# Fitting an antibody to the strands and loops of a germin-like protein

This site on a germin-like protein from Malpighiales posed a problem of mixed chemistry. Nonpolar side chains lay beside an aspartate and several asparagines, so a binder had to cover greasy surface while replacing the water around polar groups. All structures and binding outcomes here were computed rather than measured.

Target sequence: MNSTLFFCIFLSTCIDICLSDSDNLQDTCPTATTGKQTVFINGFPCKNPNSIVASDFKSSKLSRPGLNTLGLSIARTDLEVNGLMVPHSHPRASEMFFVSTGVVIAGFIDTQTKLFQKTLKAGEVFVFPQGLLHFCINDGFNSAVVFSVLNSQNPGVVKIADAIV

Starting antibody Fv: VH: EVQLLESGGGLVQPGGSLRLSCAASGFTVSSDIMSWVRQAPGKGLEWVSAIFRYSGSTYYADSVKGRFTISRDNSKNTLYLQMNSLRAEDTAVYYCARTHYVKGKRDELWGRGTLVTVSS VL: QSVLTQPPSVSAAPGQKVTISCSGSSSIPGDDKFSWYQQLPGTAPKLLIYDNNKRPSGIPDRFSGSKSGTSATLGITGLQTGDEADYYCGTNLVDTETSVFGGGTKLTVL

Here is the predicted structure of the unmutated complex.
């Protein structure tokens, strides 16, 4: 094999790897908890497709679902009156913030330290851009229930360290 | 040592105006939800208005909406109720109240009230 | 017509238990939480119970509250003559960010 042919084969192989189909091998990847696994997506073992059932897609908690490829997460937060969702950021996700009940103030600070803040009532939505510091406080008379939808199953959380004050 | 003291009540003719004041001491008036509650002579309590801590959003009972305005002056640590277009049915003792929450525990402080009489 | 309905009066002897009811009309959202207030003669109201069954600091445990559906109950055990007062239920309406009180119940300690 001459050097030119070997370089052409190597480039073709690297290009194929770099351009390979990023579609998952299975339509779904509910996390496997037992047994030998032959398929991993994003480092998580998948259930055998023939053993997947409807209950694999149910969660009793609004946190990380068992689906590795979902690309979404949802959270419910209950805030007591004057309750504070302390300032934090999600390095790997934007967040759509929905007020189910109550009156809350939600805000974020951009990279130029400008504050964007609004009072939200039930039925209203606010967006926290990816990676930005954001917060929420219950301003009303009643406990507030808010839901968040994040465009990652693993959004991450970074909180302000107490020592930095 | 927290206290609330209402003032500004008195006799006024129908269609007149009054401004009630509620002086706060021992806490900052903007730190909690502040409310006005009234009680007509011999009658029960009726919630009138509130101003929310952070937004400063104001809310009113239907019976006073458009006629009454709640406000606060943080430099004077005072809550106000501006009452316009007064009616005989507005005759009551007016209380100011503070609703305070710490770690999910609610505490309330009420003033002693100020009498408003609307009569010709 | 009141959104919250209370009996106009109740009575009991010292040392006994009494309950005071508060019935919400069909217009009250089912998730609202109830509060209870005591008003002694000639004084401002005092919060006894919030969030259906919680007591503020300084309120003795002989005062208790409960909720069933849109109705609330205040219980007072070990009645004292100093408990003779008017008692009001209240709730914060989620839909309007407003508050309402019941018509009040006069407790007489005989």
């Amino acid at each position: 094999m001459n050097s030119t042919l070997f370089f052409c084969i190597f480039l073709s192989t690297c290009i194929d790897i770099c351009l390979s189909d990023s579609d998952n091998l299975q339509d779904t990847c509910p996390t496997a908890t037992t047994g030998k696994q032959t398929v991993f997506i994003n480092g998580f073992p998948c259930k055998n497709p023939n053993s997947i059932v409807a209950s694999d897609f149910k969660s009793s908690k609004l946190s990380r679902p068992g689906l590795n490829t979902l690309g979404l997460s949802i959270a419910r937060t209950d805030l007591e009156v004057n309750g504070l969702m302390v300032p934090h950021s999600h390095p790997r996700a934007s967040e759509m913030f929905f007020v189910s009940t109550g009156v809350v103030i939600a805000g974020f600070i951009d990279t130029q330290t400008k504050l964007f803040q609004k009072t939200l009532k039930a039925g209203e939505v606010f967006v926290f851009p990816q990676g930005l510091l954001h917060f929420c406080i219950n301003d009303g008379f009643n406990s507030a229930v808010v839901f968040s939808v994040l465009n990652s199953q693993n959004p991450g959380v970074v909180k302000i360290a107490d020592a930095i004050v | 040592e927290v206290q609330l003291l209402e003032s500004g009540g008195g006799l006024v003719q129908p269609g007149g105006s009054l401004r009630l004041s509620c002086a706060a001491s021992g806490f900052t008036v903007s730190s909690d939800i502040m409310s006005w509650v009234r009680q007509a002579p011999g009658k029960g309590l009726e919630w009138v208005s509130a101003i929310f801590r952070y937004s400063g959003s104001t809310y009113y009972a239907d019976s006073v909406k458009g006629r009454f305005t709640i406000s606060r002056d943080n430099s004077k640590n005072t809550l106000y109720l501006q009452m316009n277009s007064l009616r005989a049915e507005d005759t009551a003792v007016y209380y100011c109240a503070r609703t305070h929450y710490v770690k999910g525990k609610r505490d309330e402080l009420w003033g002693r009230g100020t009498l408003v009489t609307v009569s010709s | 017509q009141s959104v919250l309905t209370q009996p106009p009066s109740v009575s009991a002897a010292p040392g006994q238990k009494v309950t005071i009811s508060c019935s919400g009309s069909s217009s009250i959202p089912g998730d609202d939480k109830f509060s209870w207030y005591q008003q002694l003669p000639g004084t401002a109201p005092k919060l006894l119970i919030y969030d259906n069954n919680k007591r503020p600091s300084g309120i003795p445990d002989r005062f208790s509250g409960s909720k069933s559906g849109t109705s609330a109950t205040l219980g007072i055990t070990g009645l004292q003559t100093g408990d003779e007062a008017d008692y009001y239920c209240g709730t914060n309406l989620v839909d309007t960010e407003t508050s309402v009180f019941g018509g009040g119940t006069k407790l007489t300690v005989l």

H: and L: mark the antibody's heavy and light chains, each numbered sequentially; unprefixed residues belong to the target.

At the start, H:Ile33, H:Trp47, H:Ala50, H:Phe52 and L:Asn92 surrounded Phe141, while H:Tyr54 and H:Ser55 hydrogen-bonded to Asp139. Each round mutated the running best, initially this design.

## Round 1: H:Tyr101→Lys + L:Leu93→Pro

For this variant, predicted binding deteriorated. H:Tyr101 in CDR-H3 had rested against Val81, and L:Leu93 in CDR-L3 had grazed Asn142. No reliable pose emerged, leaving the cause open, though a charge beside valine or a stiffened loop could have contributed.

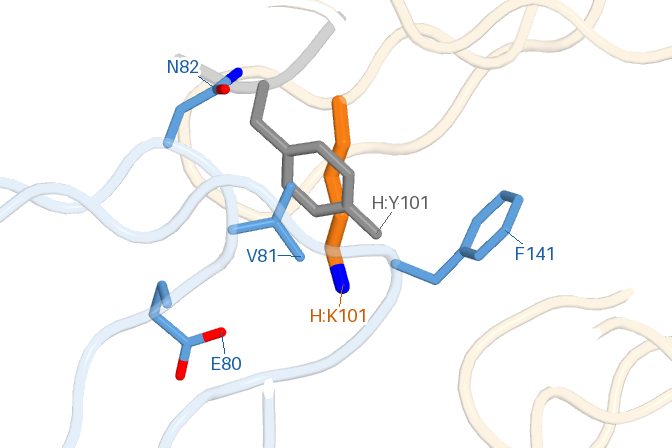
H:Tyr101→Lys near Glu80, Val81, Asn82 and Phe141, with the old side chain gray, the new one orange and target residues blue. Each close-up shows one of several predicted models, with close polar atoms joined by dashes; a bond that most other predictions lack is treated as absent in the text.

## Round 2: H:Phe52→Leu + L:Ser99→Pro

With this pair, modelled binding improved. In CDR-H2, leucine kept the phenylalanine's contacts with Asp139 and Phe141 but gave up Val103 and Gly140. In CDR-L3, proline packed against Phe141, which serine had only brushed.

Nearby, L:Asn92 gained a backbone hydrogen bond to Asn142, while L:Glu97 reached Gly102 and bonded to the Phe141 backbone. A smaller residue and a more rigid loop may together have seated the light chain better. Both mutations were carried forward.

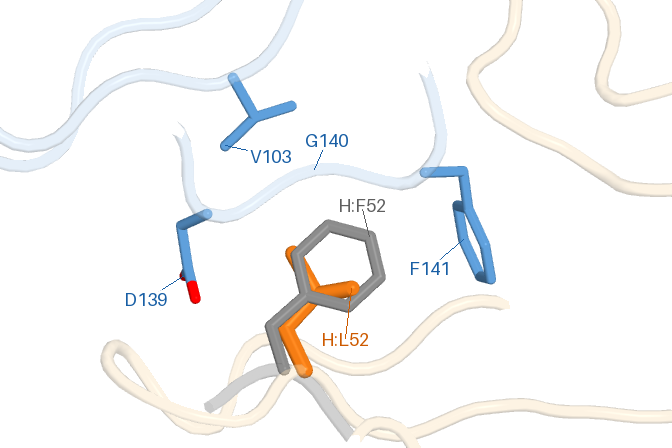
H:Phe52→Leu beside Val103, Asp139, Gly140 and Phe141.

## Round 3: H:Leu52→Ile + H:Tyr101→Leu

Predicted affinity fell far below the running best. H:Leu52 had lain against Asp139 and Phe141, and H:Tyr101 against Val81; the variant could not be placed confidently. Both replacements were hydrophobic, so shape may have mattered: isoleucine branches closer to the backbone, and leucine lacks tyrosine's flat ring.

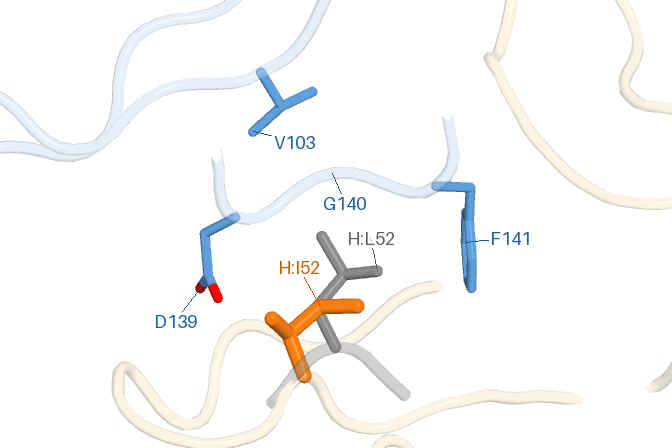
H:Leu52→Ile beside Val103, Asp139, Gly140 and Phe141.

## Round 4: H:Ser55→Gly + L:Asn92→Tyr

For this variant, binding was predicted to weaken. Glycine kept the backbone bond to Asp139 but lost serine's additional hydrogen bond there and its packing on Ile105 and Thr119. Tyrosine still met Phe141, without the bond to Asn142.

L:Glu97 also lost its bond to Phe141, and L:Pro99 its packing. New contacts from H:Leu52, H:Arg53 and H:Tyr59 apparently did not compensate.

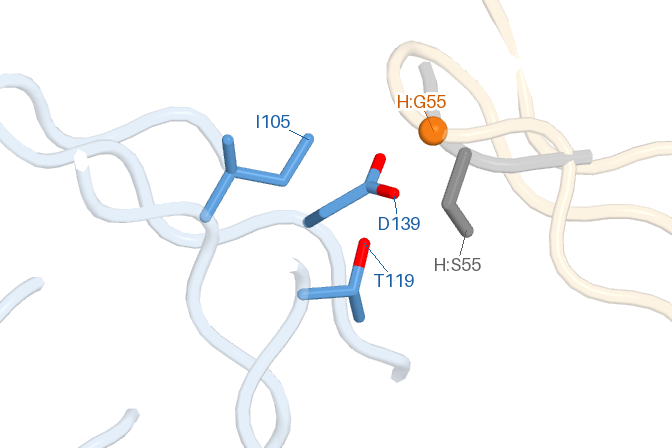
H:Ser55→Gly beside Ile105, Thr119 and Asp139.

## Round 5: H:Ile33→Trp + H:Arg53→Phe

Here, computed binding suffered badly. H:Ile33 in CDR-H1 had touched Phe141, and H:Arg53 in CDR-H2 had lain against Asn82. With no dependable pose, crowding by tryptophan and a poor match between phenylalanine and the polar amide remained only possibilities.

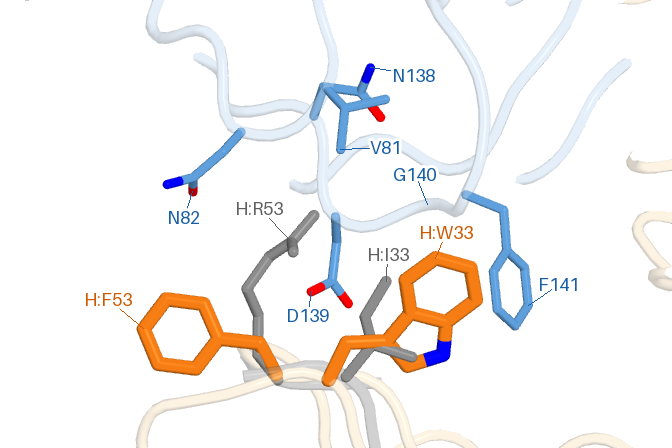
H:Ile33→Trp + H:Arg53→Phe laid onto the earlier pose, near Val81, Asn82, Asp139 and Phe141.

## Round 6: H:Tyr59→Met + L:Pro99→Val

Modelled affinity declined from the running best. H:Tyr59 had skimmed Val103, Lys121 and Phe141; methionine skimmed only Val103 and Phe141. Valine packed on Phe141 as proline had, and H:Leu52 gained Val103 and Gly140. Yet the hydrogen bonds from L:Asn92 and L:Glu97 disappeared, suggesting that proline shaped CDR-L3 as well as supplying nonpolar surface.

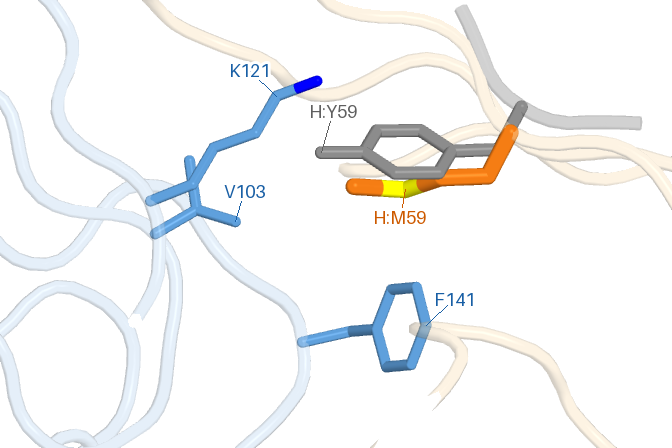
H:Tyr59→Met beside Val103, Lys121 and Phe141.

## Round 7: H:Tyr59→Glu + L:Glu97→Asn

For this variant, predicted binding deteriorated sharply. Glutamate at H:59 retained only a glancing touch on Lys121. L:Glu97 had packed on Gly102 and Val103 and bonded to the Phe141 backbone, whereas the shorter asparagine merely brushed that region. Lost reach was a plausible cause, as was the new charge near nonpolar residues; H:Leu52 gaining Val103 did not offset the loss.

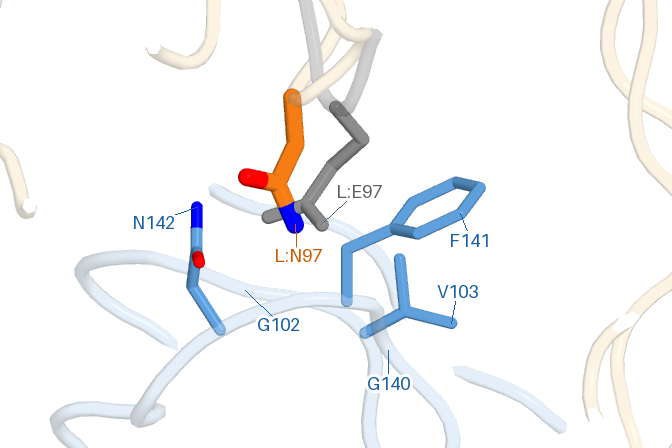
L:Glu97→Asn beside Gly102, Val103, Gly140, Phe141 and Asn142.

## Round 8: H:Arg53→Lys + L:Pro99→Ser

With this pair, modelled binding suffered. Lysine kept the positive charge but only grazed Asn82, where arginine had packed, and H:Tyr54 lost its own packing and hydrogen bond there. Arginine's flat guanidinium may have helped organize this corner.

Restoring serine loosened contact with Phe141, and the L:Asn92 bond to Asn142 vanished, although H:Leu52 gained Gly140 and L:Val94 gained Asn142.

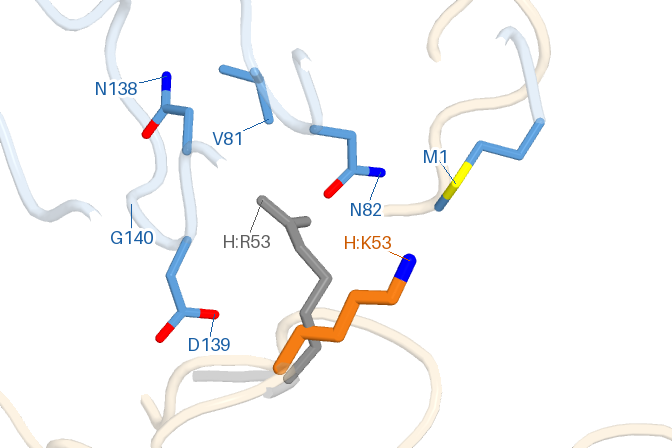
H:Arg53→Lys near Val81, Asn82, Asn138 and Asp139.

## Round 9: H:Arg53→His + L:Leu93→Ser

Computed affinity dropped steeply from the running best, and no trustworthy pose was found. Histidine, shorter and mostly neutral, may have been unable to replace arginine against Asn82. L:Leu93 had hardly met Asn142, but could have supported its own loop.

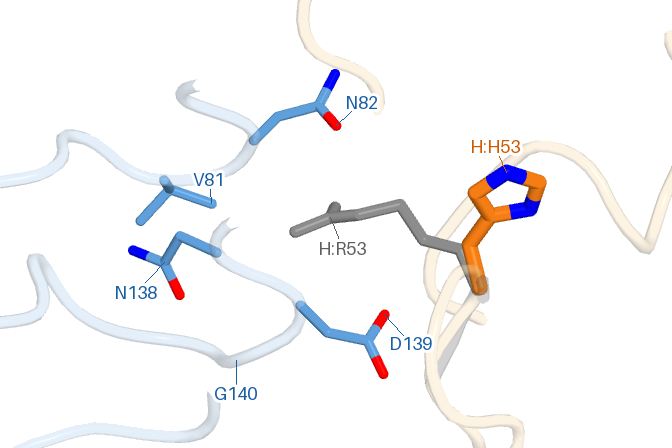
H:Arg53→His laid onto the earlier pose, near Val81, Asn82, Asn138 and Asp139.

## Round 10: H:Tyr54→Phe + H:Ser55→Leu

For this variant, binding was expected to weaken. Phenylalanine kept tyrosine's packing and backbone bond at Asp139 but lost Ile137 and Asn82, including the hydrogen bond to the latter. Leucine packed on Ile105 and Gln117, giving up Thr119 and serine's bonds to Asp139. L:Val94 also left Thr101. Removing both hydroxyls probably left this polar patch short of partners.

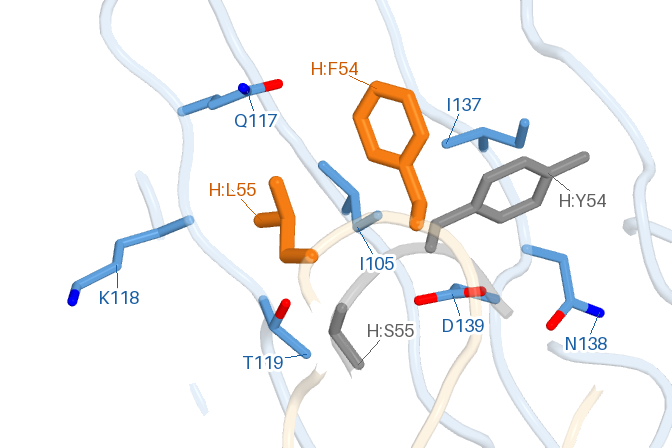
H:Tyr54→Phe + H:Ser55→Leu near Ile105, Gln117, Thr119, Ile137 and Asp139.

## Round 11: H:Thr99→Asp + H:Val102→Lys

Here, predicted binding improved. Neither original CDR-H3 residue had steady contact with the target. Aspartate likewise had none, and lysine just brushed Asn82. These contacts did not explain the gain, although the new charges might have influenced the loop's shape. Both mutations joined the running best.

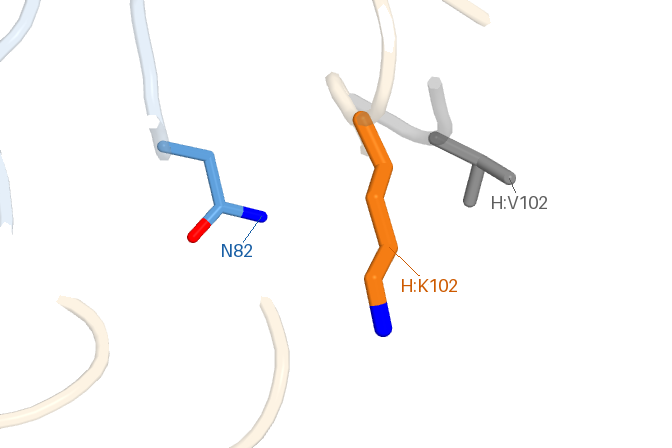
H:Val102→Lys near Asn82.

## Round 12: H:Leu52→Glu + L:Val94→Leu

Modelled affinity sank well below the running best. H:Leu52 had packed on Asp139 and Phe141, and L:Val94 on Thr101; the variant had no convincing pose. A carboxylate between an aspartate and an aromatic ring would likely face repulsion and costly dehydration, though the larger L:Leu94 may have contributed.

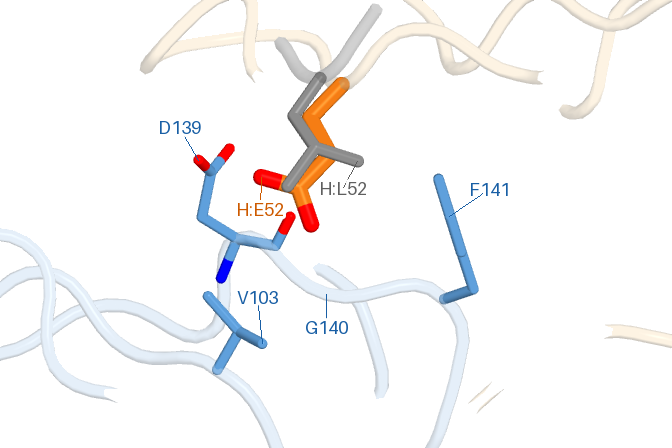
H:Leu52→Glu beside Val103, Asp139, Gly140 and Phe141.

## Round 13: H:Arg53→Met + H:Tyr101→Ser

For this variant, predicted binding deteriorated greatly. In the running best, H:Arg53 packed on Asn82 with a backbone bond to Asp139, and H:Tyr101 packed on Val81 with a backbone bond to Asn82. The variant's placement was too uncertain to interpret. Losing both guanidinium and ring may have undermined the grip on this loop.

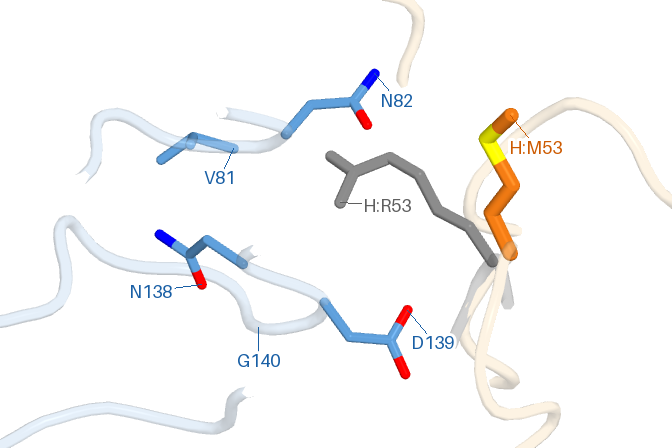
H:Arg53→Met laid onto the earlier pose, near Val81, Asn82, Asn138 and Asp139.

## Round 14: H:Tyr101→Ala + L:Leu93→Asn

With this pair, computed binding suffered. Alanine preserved both the Val81 packing and the backbone bond to Asn82, so neither required a ring. Asparagine lost leucine's faint touch on Asn142. L:Asn92 let go of Phe141 and Asn142, and L:Glu97 left Val103 while gaining a bond to the Gly102 backbone. This pattern suggested a disturbed CDR-L3, though the mutations were not tested separately.

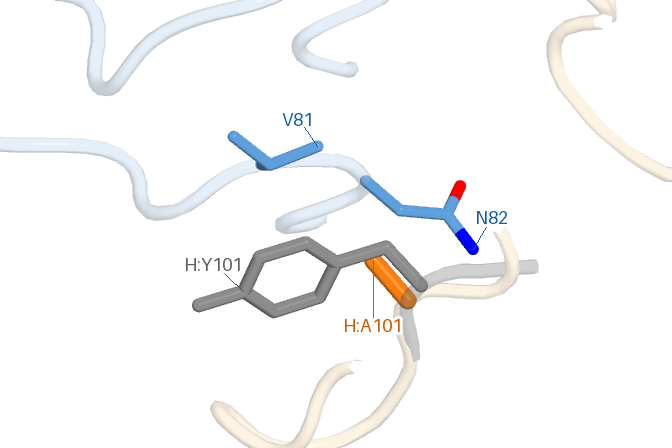
H:Tyr101→Ala beside Val81 and Asn82.

## The resulting design

The best design came from round 11 and carried H:Phe52→Leu + H:Thr99→Asp + H:Val102→Lys + L:Ser99→Pro. It was predicted to bind far better than the start, with moderate confidence in the modelled interface.

Final sequence: VH: EVQLLESGGGLVQPGGSLRLSCAASGFTVSSDIMSWVRQAPGKGLEWVSAILRYSGSTYYADSVKGRFTISRDNSKNTLYLQMNSLRAEDTAVYYCARDHYKKGKRDELWGRGTLVTVSS VL: QSVLTQPPSVSAAPGQKVTISCSGSSSIPGDDKFSWYQQLPGTAPKLLIYDNNKRPSGIPDRFSGSKSGTSATLGITGLQTGDEADYYCGTNLVDTETPVFGGGTKLTVL

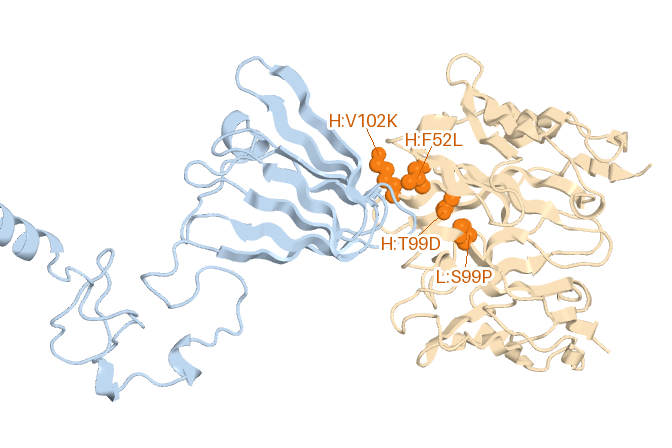
The final complex, with the target pale blue, the binder pale orange and side chains that differ from the start as orange spheres.

## What this target wants from a binder

Because mutations came in pairs, preferences at single positions remained inferences. The predictions favored a compact, largely nonpolar surround for Phe141, built from H:Ile33, H:Ala50, H:Leu52 and L:Pro99. Alongside it, they favored L:Asn92 bonding to Asn142, and a long L:Glu97 reaching Val103 and the Phe141 backbone.

Around Asp139 and Asn82, they favored arginine at H:53, a hydroxyl-bearing ring at H:54 and a small hydroxyl side chain at H:55. H:Tyr101 covered Val81, and the charged pair H:Asp99 and H:Lys102 helped for unclear reasons.

The predictions argued against bulk at H:33, early branching or negative charge at H:52, replacing H:Arg53 or L:Pro99, shortening L:Glu97 and removing the hydroxyls at H:54 and H:55. Even the lightly engaged H:Tyr59 and L:Leu93 seemed best retained. Extra packing did not rescue variants that lost hydrogen bonds to the loop running from Asp139 to Asn142.